Researcher: The target is a prokaryotic-type class I peptide chain release factors domain-containing protein from Mucoromycota.

Target sequence: MTMKDREKVENWARNFTKDSIPKGLLTLNFVRASGPGGQNVNKVNTKVDMRFVVDEALWLPEYVRDQLNSKESNRINKNGEYVLTSDRKRTQMANLDDCMEKLHDILLKMAELPKLPDAETLEKLERIKKAGNNRRKLNKQLQSQKKSSRRVSRDD

Starting minibinder sequence: MTPAEARAKFKEIVRKAINAGGDGMAAFRAVVAYAAEEGPEVEDQMGDLFDETLVPLGNAQSKPFFLLSPEEQEEHQRRILERIDQ

Predicted complex (target, then binder):
Amino acid sequence: MTMKDREKVENWARNFTKDSIPKGLLTLNFVRASGPGGQNVNKVNTKVDMRFVVDEALWLPEYVRDQLNSKESNRINKNGEYVLTSDRKRTQMANLDDCMEKLHDILLKMAELPKLPDAETLEKLERIKKAGNNRRKLNKQLQSQKKSSRRVSRDD
Amino acid sequence: MTPAEARAKFKEIVRKAINAGGDGMAAFRAVVAYAAEEGPEVEDQMGDLFDETLVPLGNAQSKPFFLLSPEEQEEHQRRILERIDQ
Repeated sequence: MTMKDREKVENWARNFTKDSIPKGLLTLNFVRASGPGGQNVNKVNTKVDMRFVVDEALWLPEYVRDQLNSKESNRINKNGEYVLTSDRKRTQMANLDDCMEKLHDILLKMAELPKLPDAETLEKLERIKKAGNNRRKLNKQLQSQKKSSRRVSRDD
Repeated sequence: MTPAEARAKFKEIVRKAINAGGDGMAAFRAVVAYAAEEGPEVEDQMGDLFDETLVPLGNAQSKPFFLLSPEEQEEHQRRILERIDQ
């Protein structure tokens, strides 16, 4: 993953709010709330079931889709749908908000990028890479000039 | 809140969000934010009003608001305003 690709994911995550989630691209079902006896006589269908097909979710960066497929496979059904539910609130509005918050939190977690090496470590790796290239370049020059007394230039 | 007061406040919040250019999700977010500040009783009242008015409208929407044409966006916003006034 390039630094430019990392910036795209980071910028997406910084700007991604619950309002960014496209409700129309989610499959939403309001189902009977689970529980003994079904005791909420005024709100029979308060449970929210929220789904989307991960590979079709073009509103997510490719990196985030890949992270969902790898890290959240236990919540992806046989149809490739990521599934969230909530029934812990009294109203559909509140359960929908709970699902939206859960989804937002999960998607931001999936957008977390691997920690980059610190600047000292990156400088060390670059120095090692440069030294290797210089040795190969120097060896090539020595082989092509092995019958010459010319000194090897460090500025090559 | 009394039922009349709750309905008036709900309409005020939704209308403000729509008049600012928002969609049903923006209205949802504004209602949730208000309810969270006010407490469980207000949350229940706002939830009942939201479930009655905006959930059925949201269930019918097939695209996110930003993918709608300008005409579809205006129609979506108009339907929300009509719905809360019923």

Modeller: The structures and binding changes here are all computed predictions, not laboratory measurements.

Researcher: What does V31L, in the binder's second helix, do?

Modeller: Predicted binding is greatly improved, and this design becomes the baseline. Both valine and leucine rest against the target's M93, but the longer leucine probably fits that hydrophobic side chain more snugly. The gain comes even though binder V32 loses contact with M93, and binder P64 with target L25.

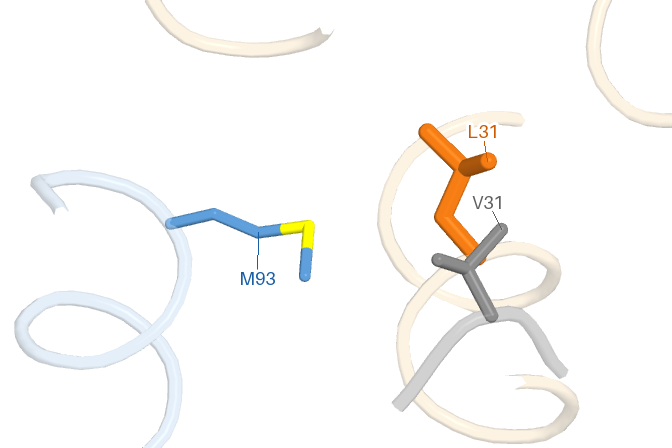
V31L beside target M93, with the old side chain gray, the new one orange and the target blue. Dashes in these pictures mark polar contacts in a single prediction; the text goes by what most predictions agree on, which may be fewer bonds.

Researcher: With L31 in place, what about G47A in the third helix?

Modeller: It is strongly disfavored by the calculation. The glycine only grazes target T91 and M93, and with alanine the binder cannot be placed reliably. The helix may pass too close to the target here to admit even a methyl group.

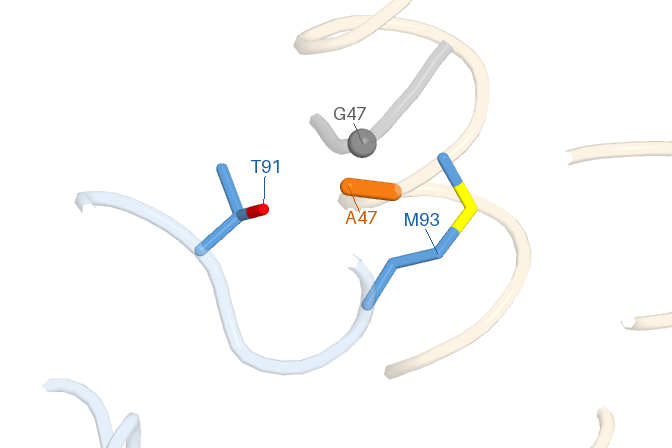
G47A with target T91 and M93.

Researcher: And F50D, a turn further along?

Modeller: Predicted binding is sharply reduced. The phenylalanine lies against target M93, whereas the aspartate design yields no dependable complex. Replacing a nonpolar ring with a charge beside methionine probably both removes packing and imposes a cost for shedding water.

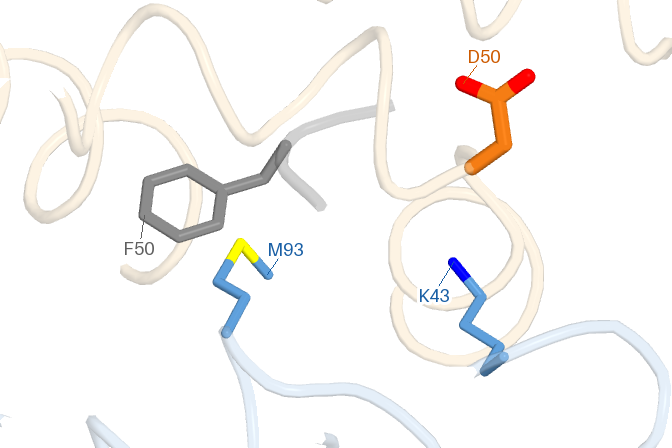
F50D laid onto the earlier design's pose, with target K43 and M93.

Researcher: How does G58M, also in the third helix, fare?

Modeller: The modelled interface improves greatly, so M58 joins L31 in the baseline. Glycine has no consistent partner, while methionine reaches target F30, and binder V32 regains its contact with target M93. A flexible nonpolar chain suits an aromatic ring, and covering F30 plausibly explains the gain.

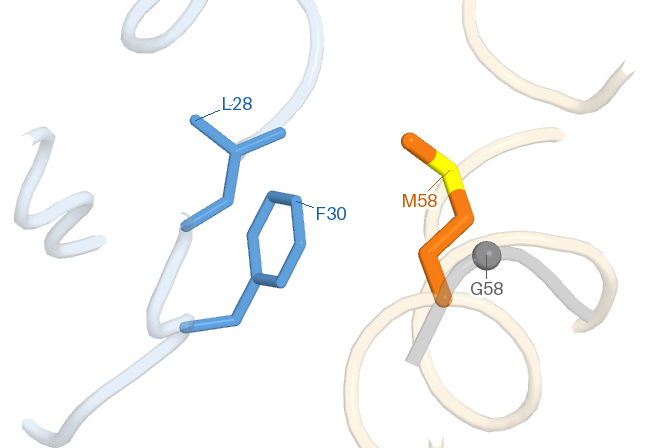
G58M with target L28 and F30.

Researcher: What happens with D48W in the same helix?

Modeller: Predicted binding is essentially unchanged, and the baseline keeps D48. The aspartate's salt bridge to target R90 gives way to tryptophan packing against target T91. The two interactions may be of similar worth.

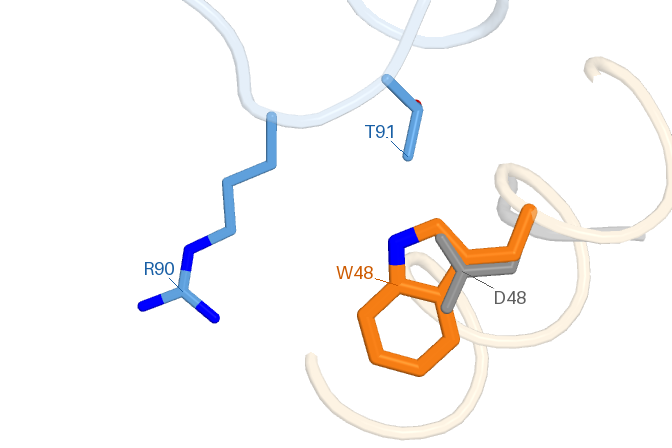
D48W with target R90 and T91.

Researcher: Back in the second helix, what about F28I?

Modeller: That design scores far below the baseline. Phenylalanine spans target M93, L96 and D97, but isoleucine reaches only M93. The binder shifts, its R29 comes near the like-charged target K18, and its D51 loses a hydrogen bond to the backbone of target Q92. The broad ring seems to seat the binder for contacts well beyond its own.

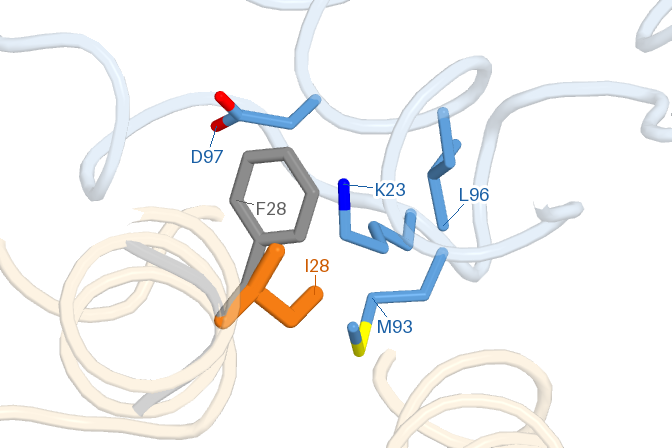
F28I with target K23, M93, L96 and D97, the old binder laid onto the new pose.

Researcher: And V55L, in the third helix?

Modeller: It is expected to be a weaker binder. Leucine touches target F30 and Q92 just as valine does, but other contacts suffer. Binder L31 leaves target M93, binder M58 leaves F30, and binder N59 loses its hydrogen bond to the F30 backbone. The extra bulk probably crowds this patch.

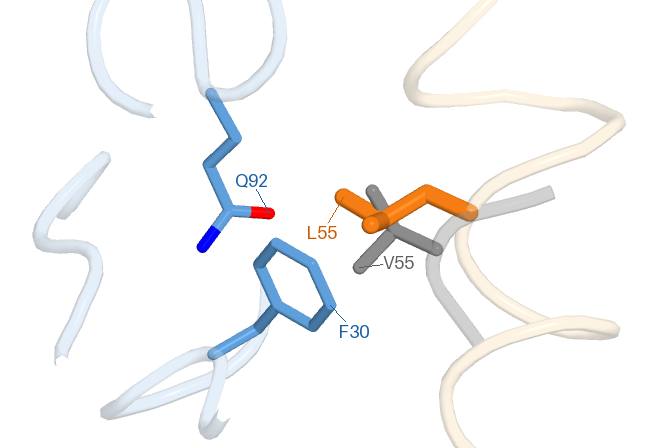
V55L with target F30 and Q92.

Researcher: What does E43W do, early in that helix?

Modeller: The modelled interface deteriorates badly. Glutamate only brushes target M93 and A94, and tryptophan finds no lasting partner. The binder moves and its V32 parts from M93, but these contacts do not explain so large a loss.

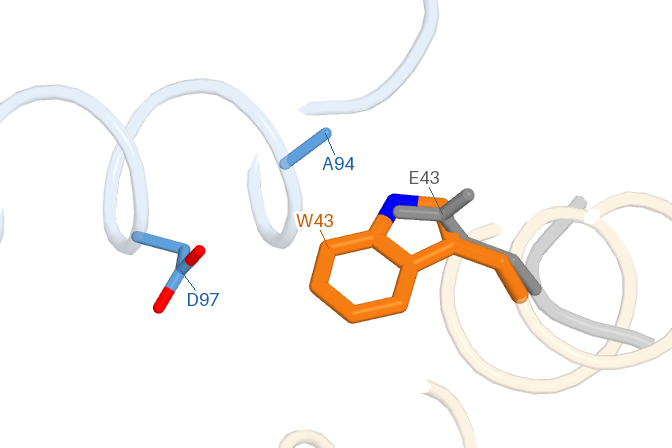
E43W with target A94 and D97.

Researcher: Returning to binder position 55, how does V55W compare?

Modeller: It scores below the baseline. Tryptophan reaches target K23, L28, F30 and L96, where valine meets F30 and Q92. The binder repositions, gaining contacts that include target R90, but its M25 loses target L28 and L96, and its D51 loses target T91. As with leucine, a larger residue seems to unsettle existing packing.

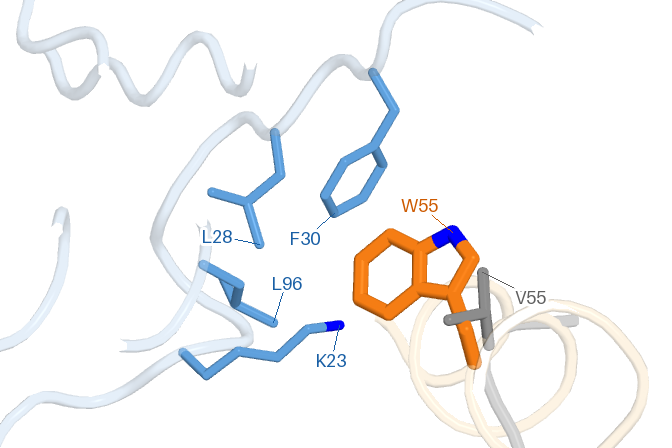
V55W with target K23, L28, F30 and L96, the old binder laid onto the new pose.

Researcher: What about D51Y, in the middle of the third helix?

Modeller: The calculation strongly disfavors it. Aspartate sits against target T91 and Q92 and hydrogen-bonds to the backbone of Q92 and M93. With tyrosine, no trustworthy bound arrangement emerges. A small carboxylate suits the exposed backbone amides at the start of a target helix, a role the bulky ring probably cannot fill.

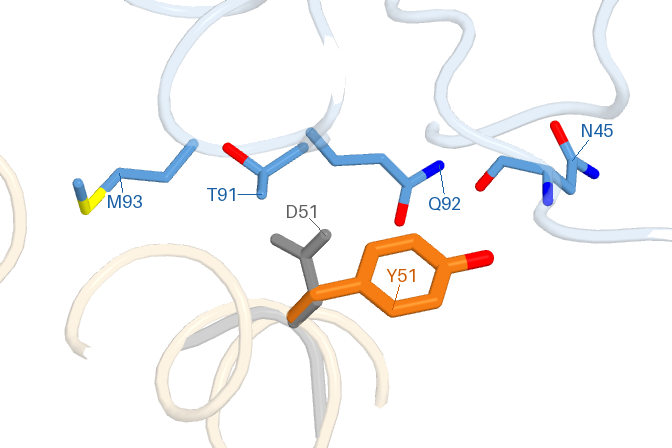
D51Y laid onto the earlier design's pose, with target N45, T91, Q92 and M93.

Researcher: And a different swap at binder position 43, E43A?

Modeller: Predicted binding is greatly reduced. The glutamate's faint contacts with target M93 and A94 are replaced by alanine against target E126, with the binder displaced. Since both a large and a small replacement move it, glutamate's charge or polarity may matter, though no specific contact shows how.

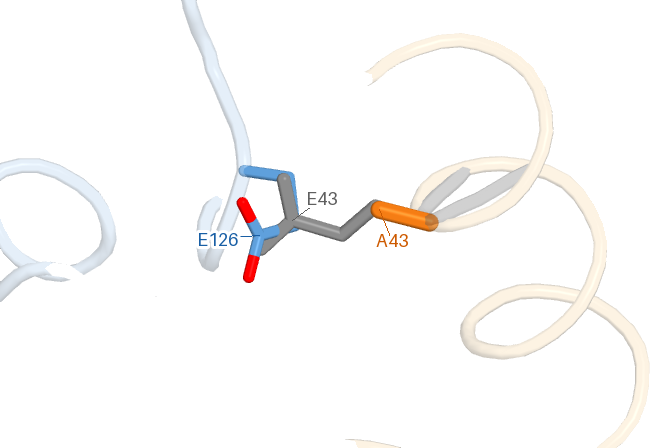
E43A with target E126, the old binder laid onto the new pose.

Researcher: How does N59T, late in the third helix, come out?

Modeller: It scores about level with the baseline, which keeps N59. Asparagine lies against target F30 and hydrogen-bonds to its backbone, while threonine hardly reaches it. That hydrogen bond appears to be dispensable.

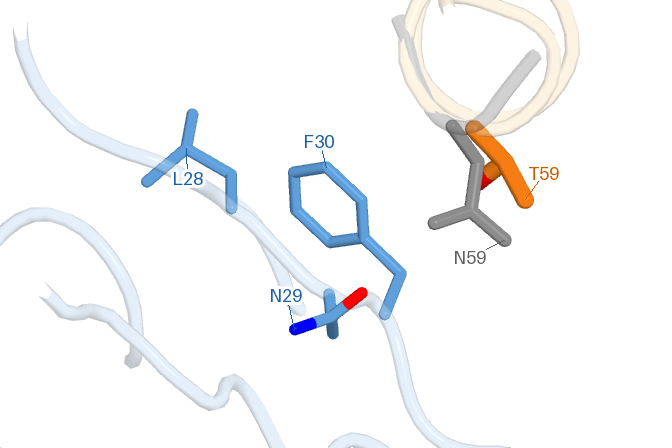
N59T with target L28, N29 and F30.

Researcher: Next door on the binder, what about M58I?

Modeller: The modelled interface is about as good as before, so M58 stays. Isoleucine also lies against target F30, suggesting that nonpolar cover for the ring matters more than the exact shape providing it.

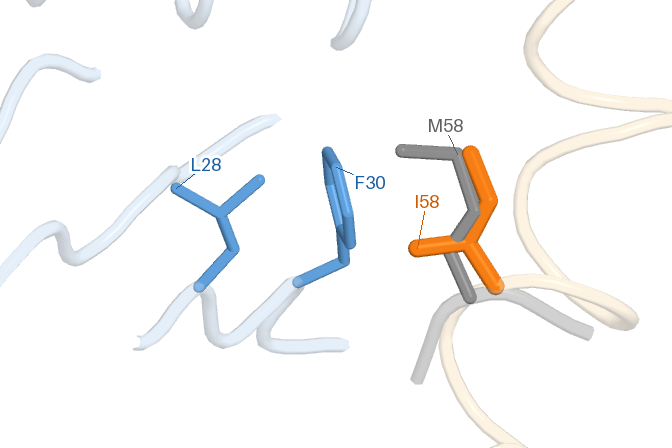
M58I with target L28 and F30.

Researcher: What does F28L do in the second helix?

Modeller: This design is expected to be a much weaker binder. Leucine retains target M93 and D97 but misses L96. Binder D51 loses its hydrogen bonds to the backbone of target Q92 and M93, and binder R29 again approaches target K18. Taken with isoleucine, this suggests that position 28 needs the ring's size and shape as well as its hydrophobicity.

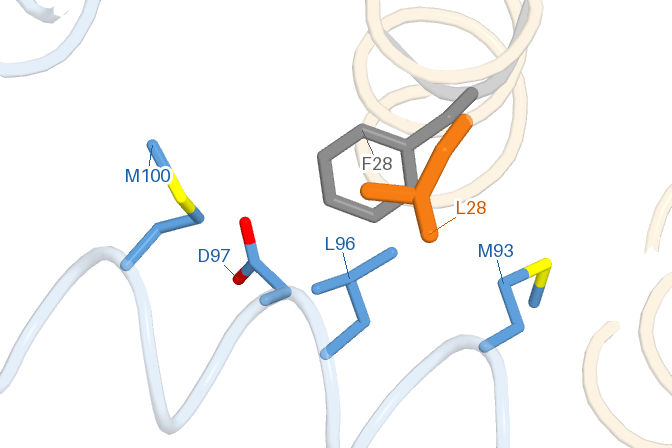
F28L with target M93, L96, D97 and M100.

Researcher: And N59E in the third helix?

Modeller: The calculation has no real preference, and the swap is not kept. Glutamate stays against target F30 without asparagine's hydrogen bond to the backbone, and binder M25 loses target L28. Position 59 again looks tolerant, even of a charge.

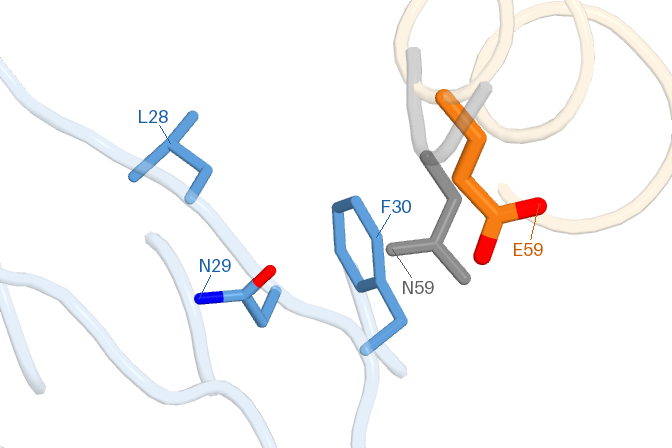
N59E with target L28, N29 and F30.

Researcher: In the binder loop after that helix, what about F65N?

Modeller: Predicted binding is about the same, so F65 remains. Phenylalanine only skims target G24, whereas asparagine settles against it with a hydrogen bond between the two backbones. The closer contact brings no evident benefit in this design.

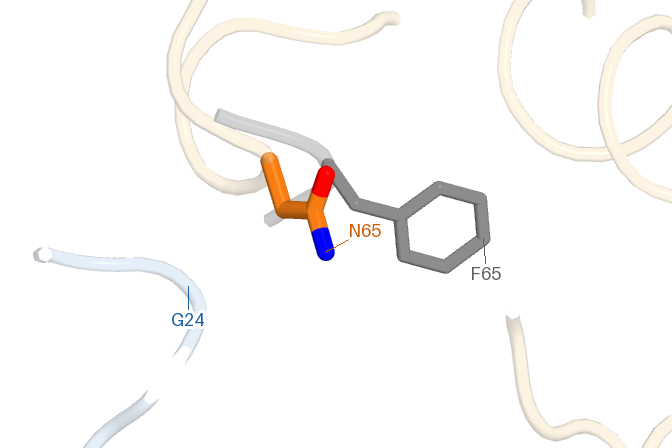
F65N with target G24.

Researcher: How does V32A, in the second helix, fare?

Modeller: It scores much like the baseline and is not carried forward. Valine touches target M93 and D97, while alanine scarcely reaches either. This contact seems secondary, perhaps because binder F28, L31 and F50 already surround M93.

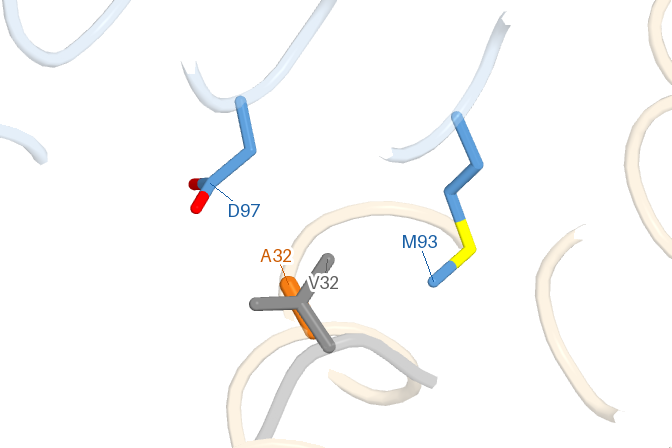
V32A with target M93 and D97.

Researcher: What happens with F66D in the binder loop?

Modeller: Predicted binding is improved, and this becomes the baseline. Phenylalanine contacts only target G24. Aspartate contacts target G24 and L25, and its backbone hydrogen-bonds to that of G24. Since the bond involves main-chain atoms, the benefit may come from how the loop settles rather than from any charge pairing.

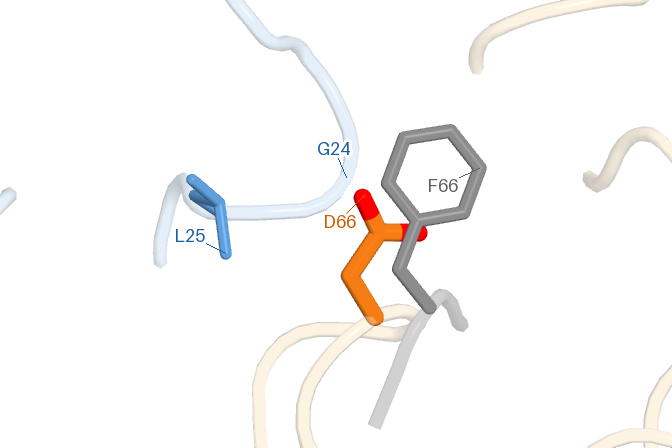
F66D with target G24 and L25.

Researcher: Which design ranks highest overall?

Modeller: The one carrying V31L, G58M and F66D, which is expected to be a far stronger binder than the start and has a confidently modelled interface.

Its sequence is: MTPAEARAKFKEIVRKAINAGGDGMAAFRALVAYAAEEGPEVEDQMGDLFDETLVPLMNAQSKPFDLLSPEEQEEHQRRILERIDQ

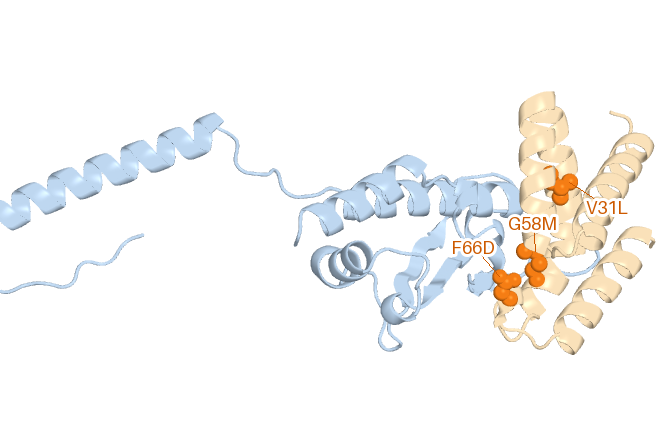
The whole final complex, with the target pale blue, the binder pale orange and the side chains changed by V31L, G58M and F66D as orange spheres.

Researcher: What does this target want from a binder?

Modeller: The predictions favor a hydrophobic enclosure for target M93, with phenylalanine at binder positions 28 and 50 and leucine at 31. Beside it, they favor binder D51 to hydrogen-bond with the backbone of target Q92 and M93, and binder G47 to allow a close approach. At target F30, they prefer a compact valine at binder position 55 and a nonpolar side chain, methionine or isoleucine, at 58. Aspartate is favored at binder position 66, where the loop meets target G24 and L25.

Binder positions 32, 48, 59 and 65 tolerate the swaps tried. The calculation disfavors smaller aliphatic residues at 28, added bulk at 47, 51 or 55, aspartate at 50, and either replacement of E43, despite its sparse contacts. Overall, it favors added packing that leaves the binder's seating around target M93 intact.